Researcher: The target is the plasmid stabilization protein ParE from Inquilinus, possibly one domain of it. Target sequence: MARRRWQVRLTVEAEQDLVSIIAWTRRTFSASQARRYNETIIRAAAILANGPSVLGSIARDGVRPGIRTLHIAKSGRAGRHLLIYRQAGDNLITVLRILHDAMDLAQHLPADDDAE
The binder is a 64-residue minibinder, and it is the first reference. Starting sequence: QNFPLDEKPLRKEYKRLAKYVRKYYKENGKIPDIKEVEKKFPLIKKFMGTEEGVRELVKDILEE
How does it sit?

Modeller: Its first and last helices do most of the work. On helix 1, Leu10 packs against target Trp24, Thr28 and Phe29, Tyr14 also meets Phe29, and Glu7 pairs with target Arg27. On helix 4, Glu56 reaches the backbone of target Ala78, while Asp60 bonds to Gln33 and pairs with Arg36. Phe3, in the N-terminal loop, and Phe47, on helix 3, both pack on Trp24. All of this is computed: no structure or binding effect here has been measured in an assay.

Researcher: Start with helix 3. Could p.Phe47Met give the binder a tighter hold on the target?

Modeller: Yes, a tighter hold is predicted, so Met47 enters the reference. Both side chains pack on target Trp24 and Phe29, and residue 47's backbone keeps its hydrogen bond to Arg80. Asn2 gains hydrogen bonds to the backbone of Ile98 and His100. Perhaps this greasy patch doesn't need an aromatic ring.

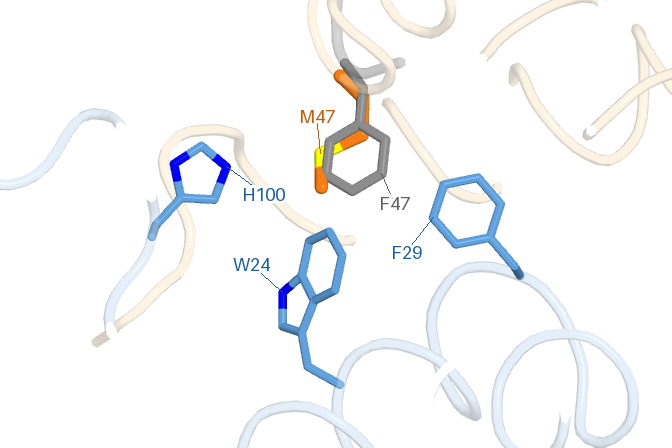
p.Phe47Met, with the old side chain gray, the new one orange and target residues Trp24, Phe29 and His100 blue. The close-ups each come from a single predicted structure, whose polar contacts are dashed; the text follows the consensus of the predictions, so the two can differ.

Researcher: What's the likely effect of p.Pro4Val, in the N-terminal loop?

Modeller: Likely a loss in binding, by the model's estimate, so Pro4 stays. Proline packs on target His100; valine only grazes it and Ala102. The weaker contact may account for the drop.

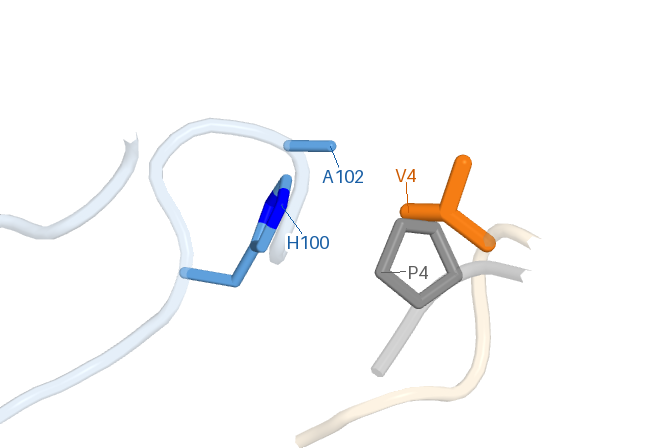
p.Pro4Val beside target residues His100 and Ala102.

Researcher: How would binding shift if the binder took on p.Glu56Phe, on helix 4?

Modeller: It would probably weaken, with a large predicted loss, and the reference is unchanged. Glu56 pairs with target Arg77 and hydrogen-bonds to the backbone of Ala78. Phenylalanine can do neither, which may be why the model finds no dependable placement for this candidate.

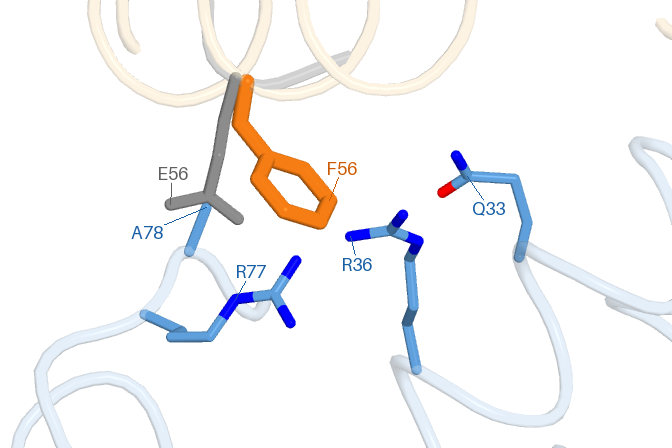
p.Glu56Phe laid onto the reference's pose, near target residues Gln33, Arg36, Arg77 and Ala78.

Researcher: Could p.Gly49Lys, in the loop after helix 3, tighten the hold?

Modeller: No, the hold is predicted to stay similar, and Gly49 remains. Glycine hardly meets target Arg80, whereas lysine packs along it. Both carry positive charge, so repulsion may cancel what the extra contact offers.

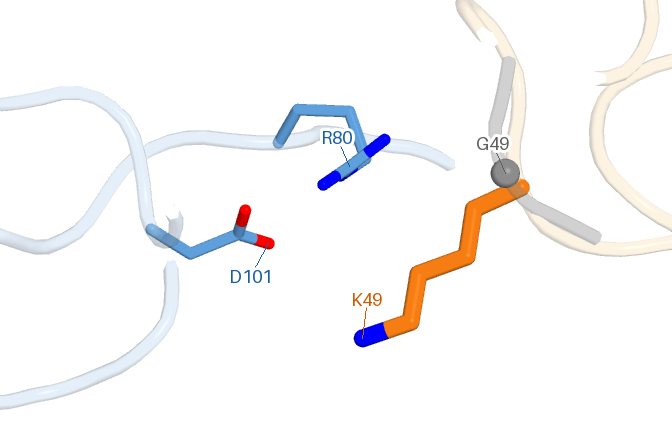
p.Gly49Lys beside target residues Arg80 and Asp101.

Researcher: What's the likely effect of p.Asp60Asn, on helix 4?

Modeller: Likely a large gain in binding, on the prediction, and Asn60 joins Met47 in the reference. Asp60 pairs with target Arg36 and Arg77 and bonds to Gln33. Asparagine gives up the charge pairs but keeps Gln33 and adds hydrogen bonds to Ser32. Nearby, Tyr14 gains a bond to Gln33, and Glu56 now pairs with Arg36. A neutral amide may suit this polar patch better, with Glu56 still supplying negative charge.

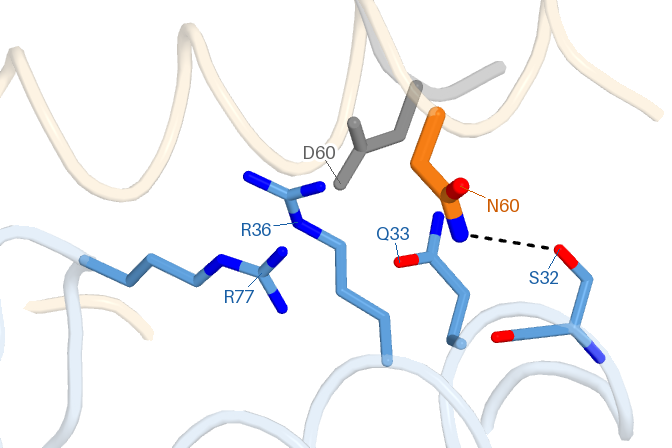
p.Asp60Asn among target residues Ser32, Gln33, Arg36 and Arg77.

Researcher: How would binding shift with p.Phe3His, in the N-terminal loop?

Modeller: It would probably not shift, according to the model, and Phe3 stays. Phenylalanine packs on target His100 and Ala102; histidine keeps His100 and takes up Trp24 instead. Both are aromatic, which may be what matters.

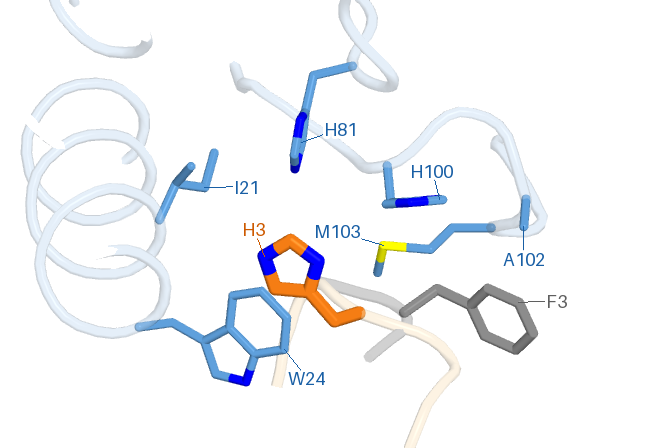
p.Phe3His near target residues Ile21, Trp24, His81, His100, Ala102 and Met103.

Researcher: Then could p.Phe3Tyr give a tighter hold?

Modeller: No, a similar hold is predicted, so Phe3 stays again. Tyrosine also packs on target Trp24 and His100, while Pro4 loses its own contact with Trp24. One aromatic seems to stand in for another here, and the added hydroxyl finds no listed partner.

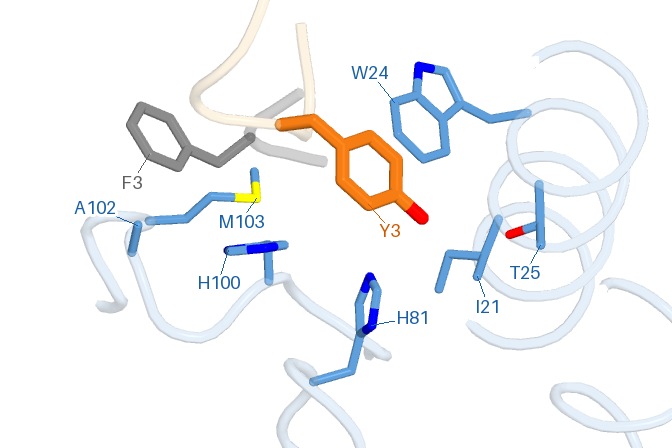
p.Phe3Tyr near target residues Ile21, Trp24, Thr25, His81, His100, Ala102 and Met103.

Researcher: Back on helix 4, what's the likely effect of p.Glu56Leu?

Modeller: Likely a large loss in binding, as modelled, and Glu56 is kept. Leucine still packs on target Ala78, but the hydrogen bond to that residue's backbone and the salt bridge with Arg36 are gone. As with phenylalanine, a greasy side chain can't replace glutamate's charge and polarity.

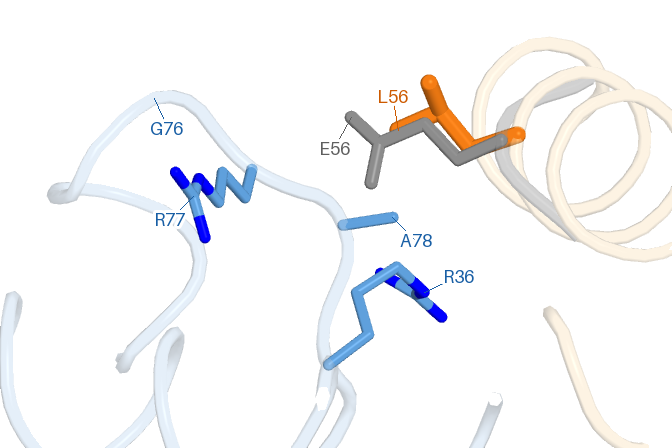
p.Glu56Leu near target residues Arg36, Gly76, Arg77 and Ala78.

Researcher: How would binding shift if the binder took on p.Met48Pro, on helix 3?

Modeller: It would likely weaken, by a large predicted margin, so Met48 stays. Residue 48 makes only slight contact with the target either way. The notable change is next door, where Met47's backbone loses its hydrogen bond to target Arg80. Proline fits poorly within helices, so a disturbed backbone is a plausible cause.

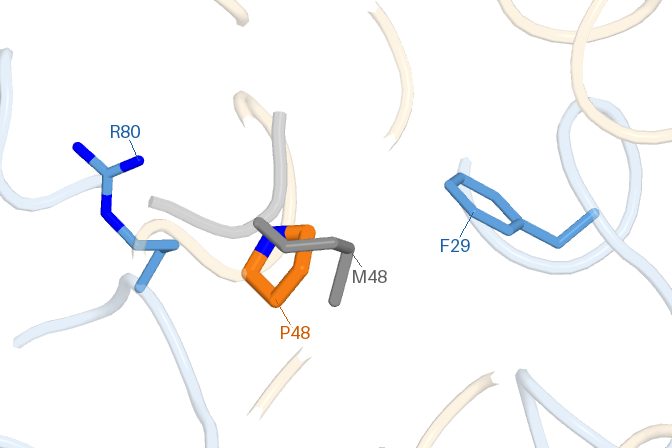
p.Met48Pro near target residues Phe29 and Arg80.

Researcher: Could p.Ile61Val, on helix 4, tighten the hold?

Modeller: No, the hold is expected to stay similar, and Ile61 remains. Both side chains only brush target Gln33. They are alike in size and greasiness, so little change is unsurprising.

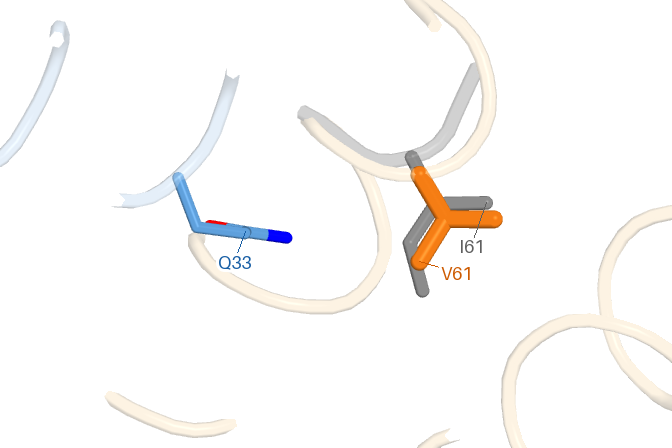
p.Ile61Val beside target residue Gln33.

Researcher: What's the likely effect of p.Tyr14Ile, on helix 1?

Modeller: Likely a large loss in binding, in the model's view, so Tyr14 stays. It packs on target Phe29 and Gln33 and hydrogen-bonds to Gln33. Isoleucine has neither the ring nor the hydroxyl, and the candidate no longer settles into a reliable predicted pose.

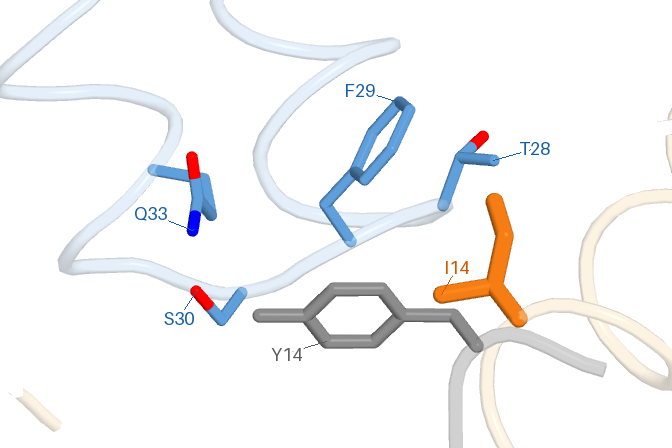
p.Tyr14Ile near target residues Thr28, Phe29, Ser30 and Gln33.

Researcher: How would binding shift with p.Gly49Ile, in the loop after helix 3?

Modeller: It would likely weaken, the prediction says, and Gly49 is retained. Isoleucine actually packs on target Arg80 where glycine scarcely meets it. Pro4 loses its contact with Trp24, but that also happens in candidates that hold steady. The contacts don't explain this result.

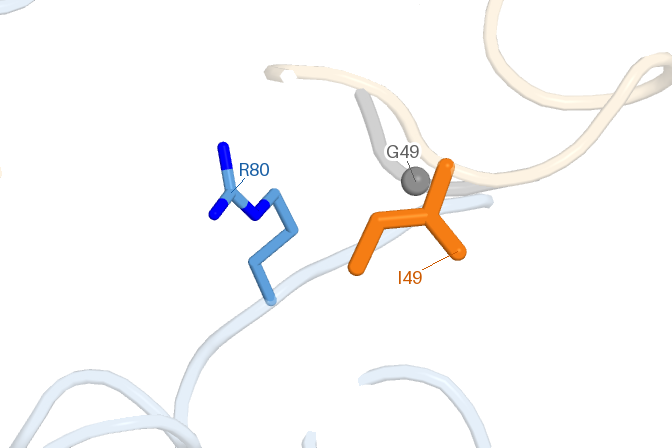
p.Gly49Ile beside target residue Arg80.

Researcher: Could p.Pro4Leu, in the N-terminal loop, give a tighter hold?

Modeller: No, a similar hold is predicted, and Pro4 stays. Proline packs on target Trp24 in this reference; leucine has no lasting contact with the target. That suggests the Trp24 contact contributes little by itself.

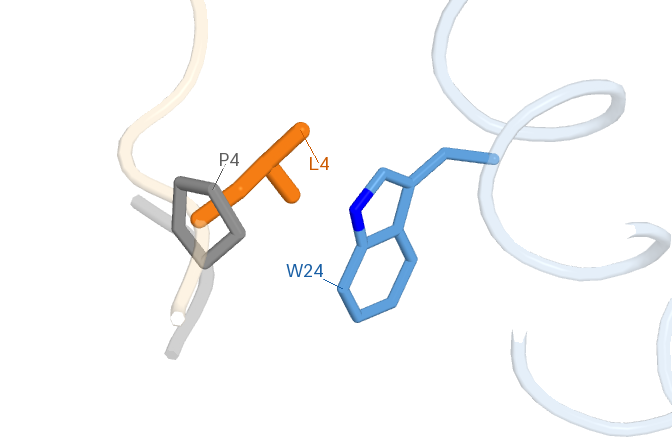
p.Pro4Leu beside target residue Trp24.

Researcher: What's the likely effect of p.Arg11Tyr, on helix 1?

Modeller: Likely a large loss in binding, as computed, so Arg11 stays. Both side chains pack on target Thr28, but Glu7 moves its packing from Arg27 to Trp24, and Asn60 loses its hydrogen bond to Ser32. Losing arginine's positive charge may matter, though these contacts explain the drop only in part.

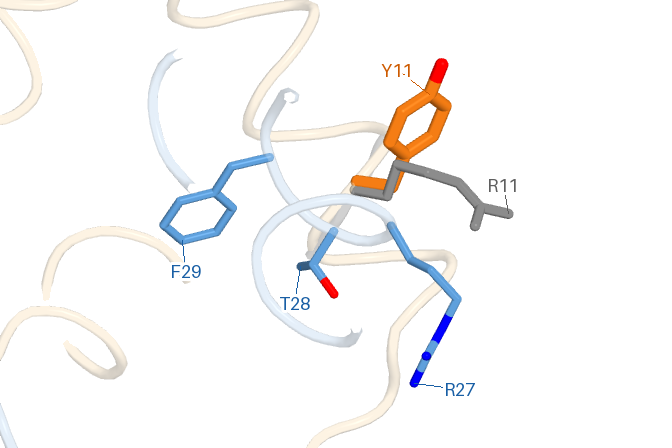
p.Arg11Tyr near target residues Arg27, Thr28 and Phe29.

Researcher: Return to helix 3. How would binding shift with p.Met47Ala?

Modeller: It would probably strengthen, by the model's reckoning, and Ala47 replaces Met47 in the reference. Alanine gives up packing on target Trp24 but keeps the backbone hydrogen bond to Arg80. Phe3 now packs on Trp24 and Ile21, though Glu56 loses its salt bridge with Arg36. A smaller side chain may leave room for Phe3.

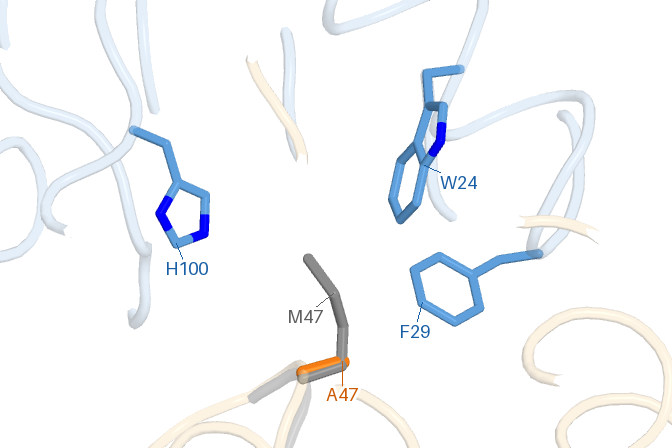
p.Met47Ala near target residues Trp24, Phe29 and His100.

Researcher: And could p.Glu64Tyr, at the C-terminal end, tighten the hold?

Modeller: No, a much looser hold is predicted, and Glu64 stays. Glutamate packs on target Ser32; with tyrosine, no trustworthy pose emerges. The lost negative charge may contribute, but one modest contact doesn't account for so large a drop.

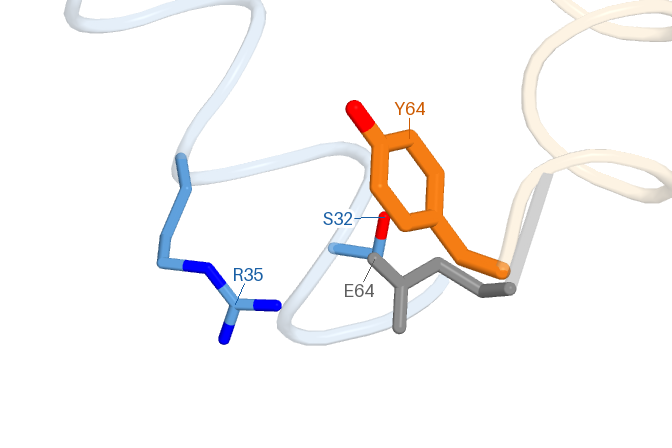
p.Glu64Tyr laid onto the reference's pose, near target residues Ser32 and Arg35.

Researcher: Which candidate finishes as the overall best?

Modeller: The one carrying p.Phe47Ala, reached by way of methionine, and p.Asp60Asn. Its predicted hold is far stronger than the starting design's, and its modelled interface is confident. Final sequence: QNFPLDEKPLRKEYKRLAKYVRKYYKENGKIPDIKEVEKKFPLIKKAMGTEEGVRELVKNILEE

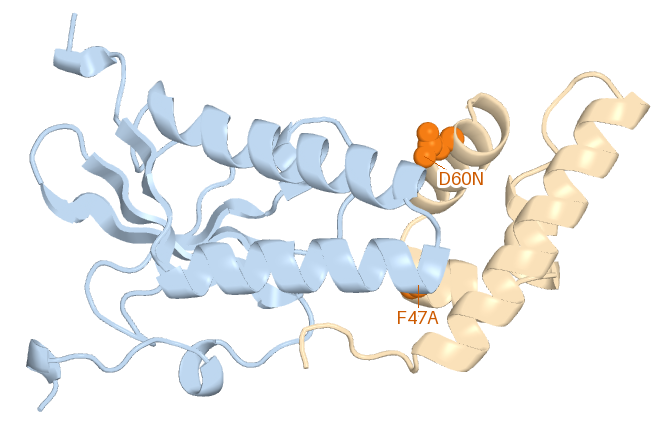
The whole final complex, with the target pale blue, the binder pale orange and the side chains that differ from the start as orange spheres.

Researcher: So what does this target want from a binder?

Modeller: The predictions favor polar partners on helix 4 facing Ser32, Gln33, Arg36, Arg77 and Ala78. Asparagine beats aspartate at 60, and position 56 wants glutamate, since phenylalanine and leucine both cost a great deal. On helix 1, keep Tyr14 for Phe29 and Gln33, and keep Arg11 beside Thr28.

On helix 3, residue 47 does better as the side chain shrinks from phenylalanine to methionine to alanine, while its backbone holds Arg80. Avoid proline at 48. Position 3 accepts phenylalanine, histidine or tyrosine, so an aromatic seems sufficient, though nothing else was tried.

Other positions give less certain lessons. Position 4 tolerates leucine but not valine, and position 49 tolerates lysine but not isoleucine; contacts alone don't settle why. Position 61 accepts valine. Glu64 is best left alone, at least in place of tyrosine. Overall, added contact is a poor guide unless its chemistry suits the residue it meets.